# Fitting a minibinder to NADH-quinone oxidoreductase subunit E

How do you cover a protein surface that is both oily and charged? This site on bacterial NADH-quinone oxidoreductase subunit E mixes leucines and aromatic rings with lysines and an aspartate. Burying the oily groups is favorable, but polar groups that lose their water need new partners.

The target sequence, possibly a single domain: MKVSFSPKALKEFNSFEGLFDNPKSRLLPTLHLAQREFGHLSTEVIDYVAALLNLPSAKVMQVASFYTMLHKKSVGKYEVTICTNITCAMMKSRELLAHTLKKLNVKEKDMTQDKKFTIRREECLGACDKAPALRINDTYYYNVTPEKLDKILESLPS

The starting minibinder, 83 residues long: GKEEHIELIEKIGDYGIDNRPPGITAEELLYIIAYEFYLMVKDKKFFKKFYKFVEKLVKDPNLEKKLTKETFKEYLKEFRKNN

Structure prediction before any mutation:
Amino acid sequence: MKVSFSPKALKEFNSFEGLFDNPKSRLLPTLHLAQREFGHLSTEVIDYVAALLNLPSAKVMQVASFYTMLHKKSVGKYEVTICTNITCAMMKSRELLAHTLKKLNVKEKDMTQDKKFTIRREECLGACDKAPALRINDTYYYNVTPEKLDKILESLPS
Amino acid sequence: GKEEHIELIEKIGDYGIDNRPPGITAEELLYIIAYEFYLMVKDKKFFKKFYKFVEKLVKDPNLEKKLTKETFKEYLKEFRKNN
Repeated sequence: MKVSFSPKALKEFNSFEGLFDNPKSRLLPTLHLAQREFGHLSTEVIDYVAALLNLPSAKVMQVASFYTMLHKKSVGKYEVTICTNITCAMMKSRELLAHTLKKLNVKEKDMTQDKKFTIRREECLGACDKAPALRINDTYYYNVTPEKLDKILESLPS
Repeated sequence: GKEEHIELIEKIGDYGIDNRPPGITAEELLYIIAYEFYLMVKDKKFFKKFYKFVEKLVKDPNLEKKLTKETFKEYLKEFRKNN
């Protein structure tokens, strides 16, 4: 199967030059875009991104393998990562995680039946004073109550 | 604000430096730190200032052996003073 960005994704890719002058600095944004576009970062997707940026595929794979936000296997359209930093707001964050799993009727790391969501936990450094914190794909949310979470999830298109 | 942003960058940097895998250069790590900060805050104006500062840091041919959590704090003090 050939891998290539859609016209919309390619427009976004080309827009990165306004923020990132160096191909190495564009690598992480491009990998996030590719994951959104293709669902996960297969070796074919890795090779495609490497070609777009004129970087060695091995380097691209190293970066992709390092970051827990980047997936080499299929996940739901929205990956909800709840920060469960043990030293910050552990009680509220664990309650938020439990609420989310119950609301979506899904186990951690599994995909919801409609393939819309995957829920996971992570230690998110730097968010302690804004806990509970979560990330949906590449967007961060802070001070998230269960009610706020429900509204956020309801706002996400299918 | 500016001080809150710099504190966040320091925390992201400390984590990245502590957890830097083999094969990721100091240059690459600094770009990664900047982008993670941008994802968390989305303050484009502040990000552009910090990104330009990172571009200066990566031109240092000795960056690879100089980069530690301690020197990163010193870089941020320099950034704070000039921005």

All structures and binding effects here come from computer models, and none is measured. Each mutant is compared with the template, meaning the best design so far. Replacements are always in the binder, and target residues are identified as such.

## What does arginine in place of Glu28 do?

Prediction: The effect on binding is negative. This reverses a charge on helix 2, but neither the starting design nor the mutant docks reliably, so contacts offer no explanation.

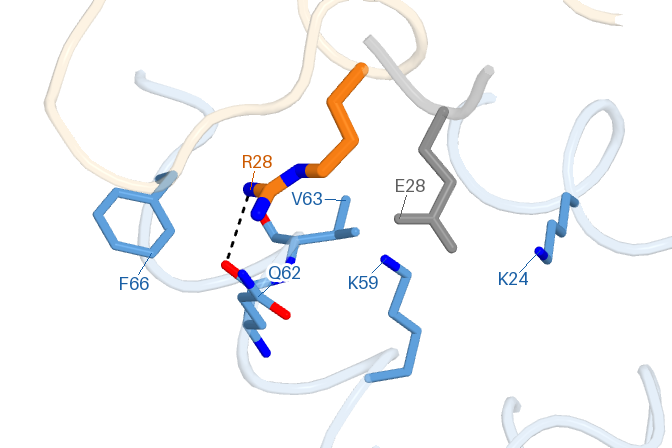
Arginine (orange) in place of Glu28 (gray), with target residues including Lys59 and Val63 in blue. The close-ups each come from a single predicted structure, whose polar contacts are dashed; the text counts only contacts that most of the models share.

## How does arginine in place of Tyr35 fare?

Prediction: It is expected to impair binding. Helix 2 trades an aromatic ring for a flexible cation, and the binder's placement stays uncertain.

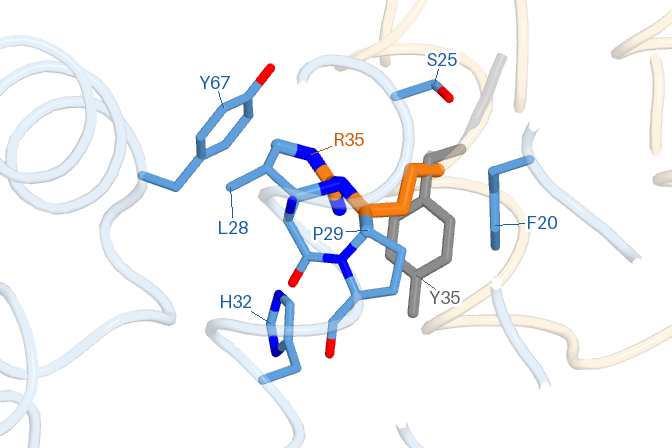
Arginine in place of Tyr35, with the target's Phe20, Leu28 and Tyr67.

## What about asparagine in place of Tyr35?

Prediction: The effect is negative. With no dependable complex to inspect, we can only infer from these two polar replacements that the ring may be useful.

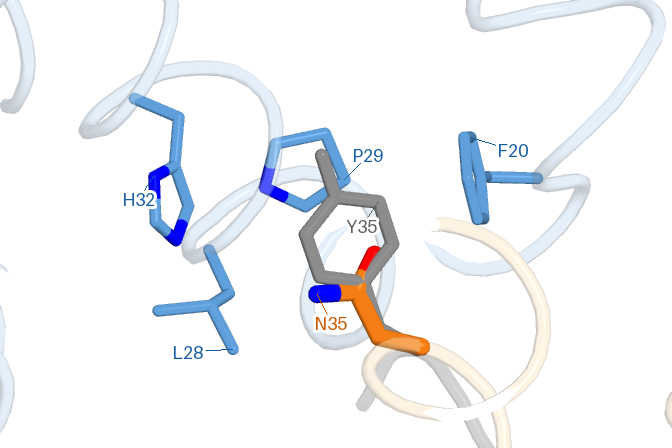
Asparagine in place of Tyr35, with the target's Phe20, Leu28 and Pro29.

## What comes of tyrosine in place of Phe47?

Prediction: Binding is expected to improve greatly. The binder now docks in a well-defined way, with Tyr47 on helix 3 resting against the target's Leu19 and hydrogen bonding to its backbone. The added hydroxyl plausibly fixes the position of an otherwise greasy contact. This mutant becomes the template.

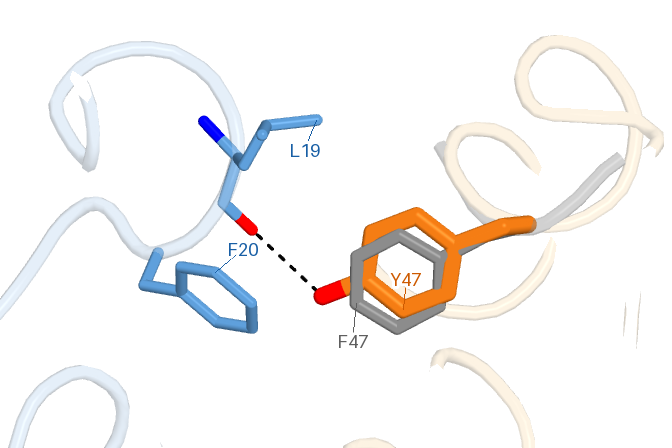
Tyrosine in place of Phe47 by the target's Leu19 and Phe20, with the old binder overlaid on the new pose.

## What about asparagine in place of Tyr31, arginine in place of Lys48 and glutamine in place of Glu55?

Prediction: The combined effect is strongly negative. In the template, Tyr31 hydrogen bonds to the target's Asn22, Lys48 grazes the target's Gly18 and Leu19, and Glu55 sits near the target's like-charged Asp21. The mutant loses its defined placement, and no single replacement can be blamed.

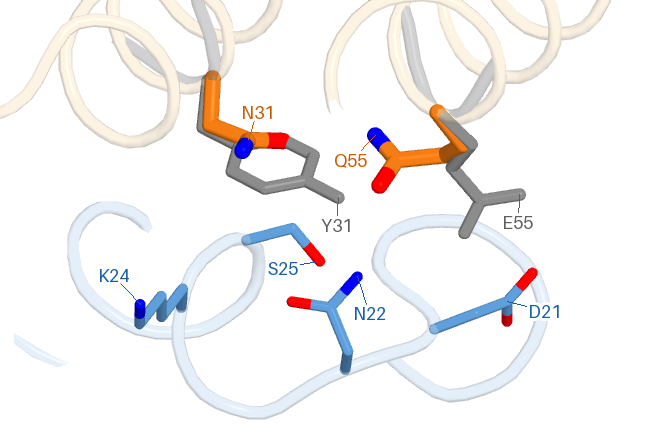
Asparagine in place of Tyr31 and glutamine in place of Glu55, overlaid on the earlier pose by the target's Asp21, Asn22, Lys24 and Ser25.

## What does arginine in place of Lys48 do alone?

Prediction: It is expected to impair binding severely. Where lysine makes only glancing contact, arginine hydrogen bonds from helix 3 to the backbone of the target's Gly18. However, the binder shifts and Tyr47 loses its packing against the target's Leu19, which may outweigh the new bond.

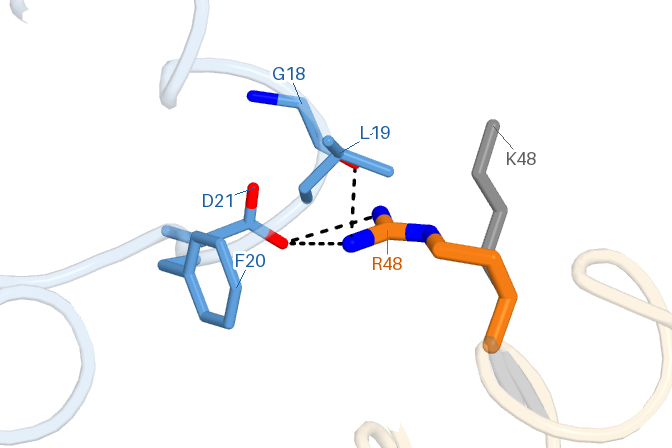
Arginine in place of Lys48 by the target's Gly18 through Asp21, with the old binder overlaid on the new pose.

## How does valine in place of Ile32 fare?

Prediction: The effect is negative. Isoleucine on helix 2 nestles against the target's Leu28, Val63 and Phe66. Valine keeps only the first and adds the target's Tyr67. Although Glu55 gains a hydrogen bond elsewhere, the shorter side chain probably fills this oily patch less well.

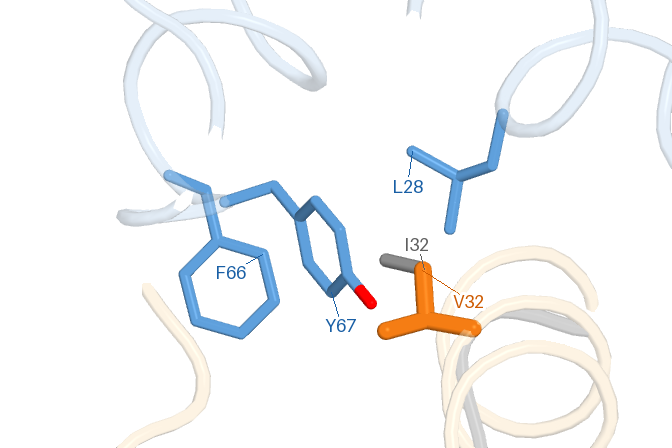
Valine in place of Ile32 by the target's Leu28, Phe66 and Tyr67, with the old binder overlaid on the new pose.

## What follows from aspartate in place of Glu28?

Prediction: Modelled binding is essentially unchanged. Either acid forms a salt bridge with the target's Lys59. Glu36 gains hydrogen bonds to the target's His71 and Ser74 while Tyr47 and Tyr51 lose hydrogen bonds, perhaps an even trade. The template keeps Glu28.

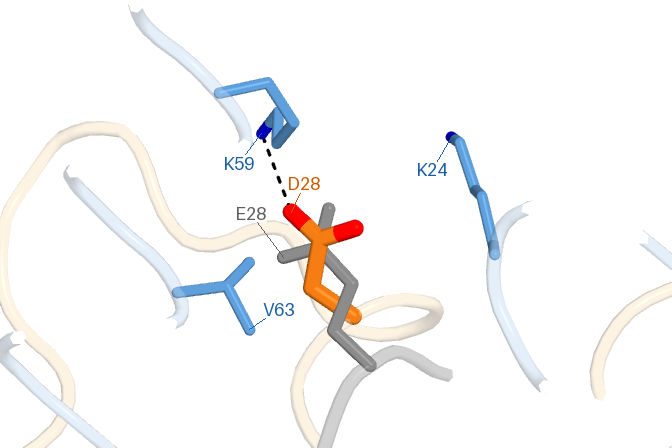
Aspartate in place of Glu28, with the target's Lys24, Lys59 and Val63.

## What about glutamate in place of Lys45?

Prediction: The effect is strongly negative. Lys45, on helix 3, has no lasting contact with the target, yet the mutant no longer docks reliably. Direct contacts do not explain this.

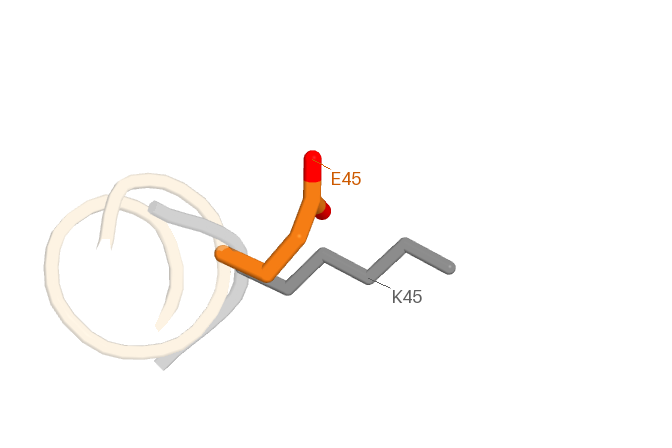
Glutamate in place of Lys45, overlaid on the earlier pose, with no target residue near enough to draw.

## What does tyrosine in place of Glu27 do?

Prediction: It is expected to impair binding greatly. Glu27 on helix 2 forms a salt bridge with the target's Lys24. A neutral ring cannot supply that charge pairing, which may be why the mutant finds no settled position.

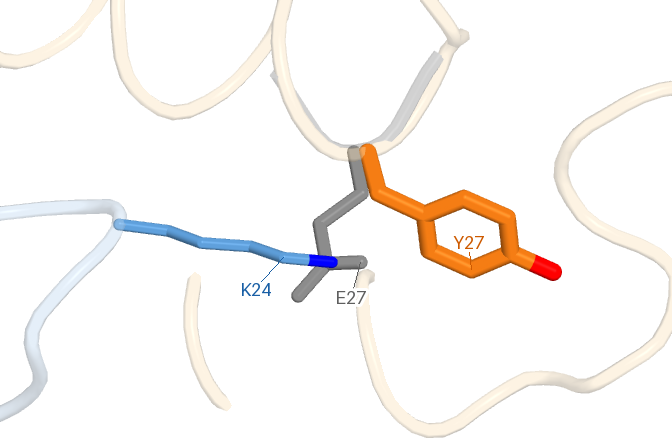
Tyrosine in place of Glu27, overlaid on the earlier pose by the target's Lys24.

## How does glutamine in place of Lys48 fare?

Prediction: The effect is sharply negative. Glutamine turns lysine's faint contact into a hydrogen bond with the backbone of the target's Gly18, and Tyr15 meets the target's Leu125. These apparent gains leave the result unexplained.

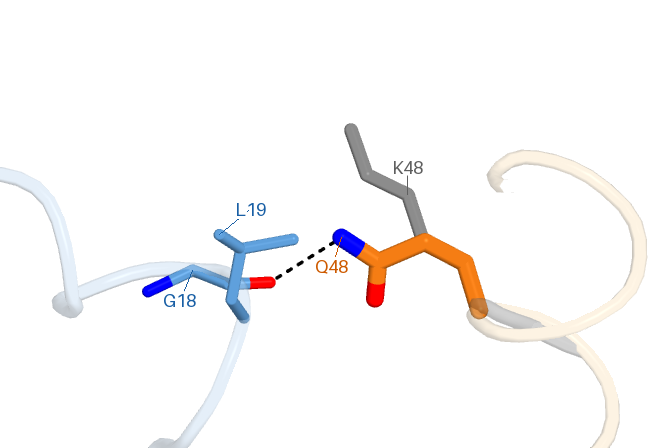
Glutamine in place of Lys48 by the target's Gly18 and Leu19, with the old binder overlaid on the new pose.

## What comes of tryptophan in place of Glu36 with arginine in place of Lys48?

Prediction: Together they are expected to improve binding. Tryptophan on helix 2 lies against the target's Tyr67, which glutamate only brushes. Arginine hydrogen bonds to the target's backbone at Gly18 and Leu19 and forms a salt bridge with its Asp21. Arginine alone lacks that bridge, so its value seems to depend on context. Both replacements enter the template.

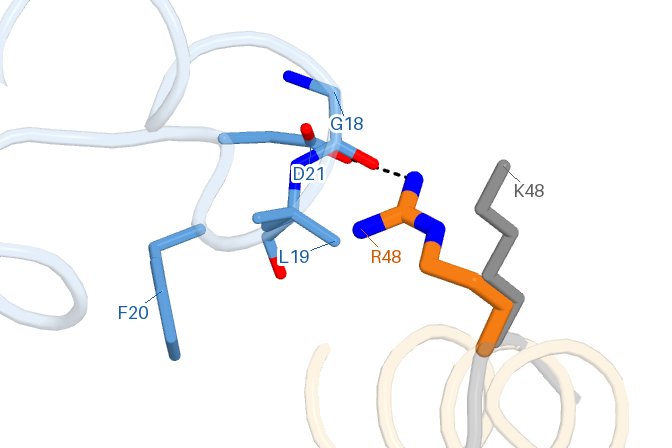
Arginine in place of Lys48 in the double mutant, by the target's Gly18 through Asp21, with the old binder overlaid on the new pose.

## What does asparagine in place of Tyr31 do alone?

Prediction: The effect is strongly negative. Tyr31 on helix 2 lies across the target's Lys24 and Ser25 while hydrogen bonding to its Asn22. Asparagine is probably too short to do both jobs, and the docking becomes uncertain.

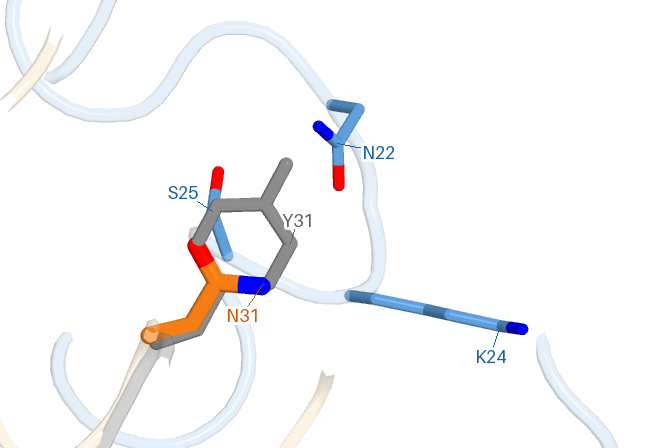
Asparagine in place of Tyr31, with the target's Asn22, Lys24 and Ser25.

## How does aspartate in place of Glu28 fare on this template?

Prediction: This time the effect is positive. The shorter acid keeps the salt bridge to the target's Lys59 and also touches its Val63. The binder shifts, bringing Tyr15 onto the target's Leu70 and Lys73 and Leu29 onto the target's Phe66, while Pro21, Pro22 and Glu27 give up contacts. This reseating may explain why a previously neutral replacement now helps. Asp28 is carried forward.

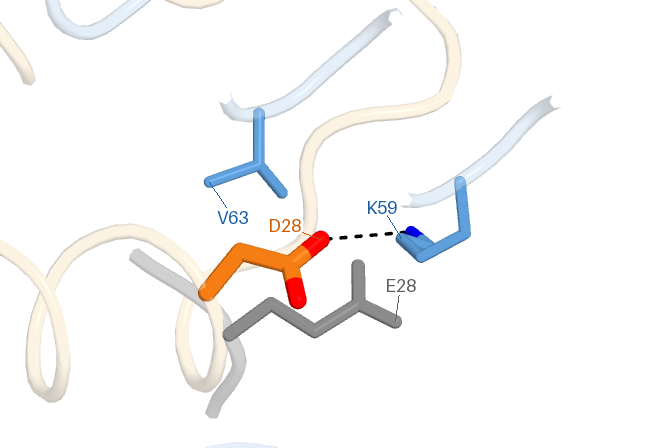
Aspartate in place of Glu28 by the target's Lys59 and Val63, with the old binder overlaid on the new pose.

## What about arginine in place of Ile24 with histidine in place of Leu29?

Prediction: The pair is expected to impair binding severely. Ile24, in a loop, and Leu29, on helix 2, both press against the target's Phe66, and Ile24 also covers the target's Gln62 and Val63. Arginine merely skims the ring, histidine makes no steady contact, and the binder moves. Lost hydrophobic cover is a likely cause, though the replacements cannot be judged separately.

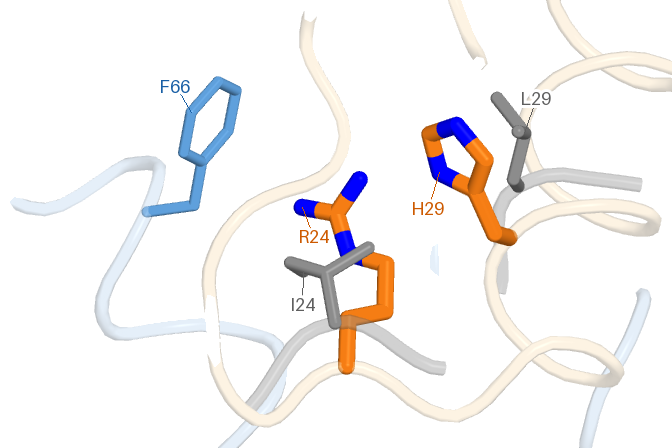
Arginine in place of Ile24 and histidine in place of Leu29 by the target's Phe66, with the old binder overlaid on the new pose.

## What follows from valine in place of both Tyr15 and Gly16, with glutamate in place of Trp36?

Prediction: The net effect is positive. On helix 1, Val15 gives up most of tyrosine's contact with the target's Met69, Leu70 and Lys73, while Val16 packs against the target's Phe66, which glycine hardly reaches. Glu36 covers less surface than tryptophan but hydrogen bonds to the target's Tyr67, and Asn19 gains a hydrogen bond to the target's Lys73. Fit may matter more than bulk here, but no replacement can take sole credit. All three join the template.

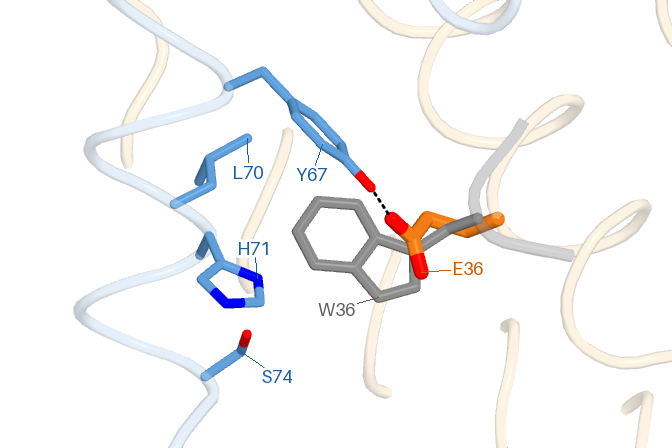
Glutamate in place of Trp36, with the target's Tyr67, Leu70, His71 and Ser74.

## What does alanine in place of Arg48 do?

Prediction: It is expected to impair binding greatly. Arginine hydrogen bonds to the backbone of the target's Leu19 and pairs with its Asp21, whereas alanine reaches neither. New contacts from Asn19 and Tyr35 apparently cannot compensate, so Arg48 stays.

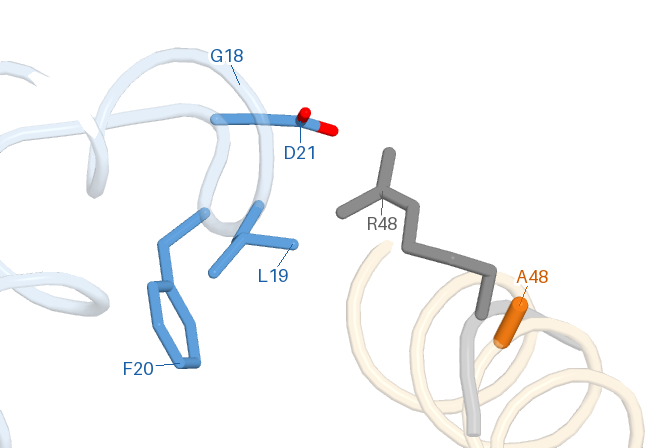
Alanine in place of Arg48, with the target's Gly18 through Asp21.

## The resulting design

The best design overall has valine in place of Tyr15 and Gly16, aspartate in place of Glu28, tyrosine in place of Phe47 and arginine in place of Lys48. Its interface is modelled with confidence, and it is predicted to bind far better than the start.

Its sequence: GKEEHIELIEKIGDVVIDNRPPGITAEDLLYIIAYEFYLMVKDKKFYRKFYKFVEKLVKDPNLEKKLTKETFKEYLKEFRKNN

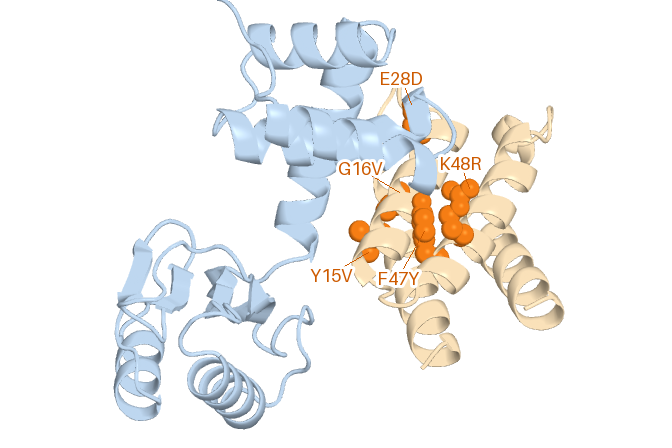
The final complex, with the target pale blue, the binder pale orange and side chains that differ from the start as orange spheres.

## What this target wants

The predictions favor a hydrophobic center. Val16, Ile24, Leu29 and Ile32 gather around the target's Phe66, while the ring of Tyr35 covers the target's Phe20, Leu28, Pro29 and Tyr67.

Around that center, they favor tyrosines that both pack and hydrogen bond: Tyr31 by the target's Asn22 and Tyr47 at the target's Leu19. They also favor matched charges, with acids at binder positions 27 and 28 facing the target's Lys24 and Lys59, and arginine at 48 where it can reach the target's Asp21.

The models disfavor polar replacements in the center, shortening Tyr31 or Ile32, removing the charge of Glu27 and reversing that of Lys45. An extra hydrogen bond does not guarantee better predicted binding, and replacements at positions 28 and 48 are worth retesting whenever the template changes.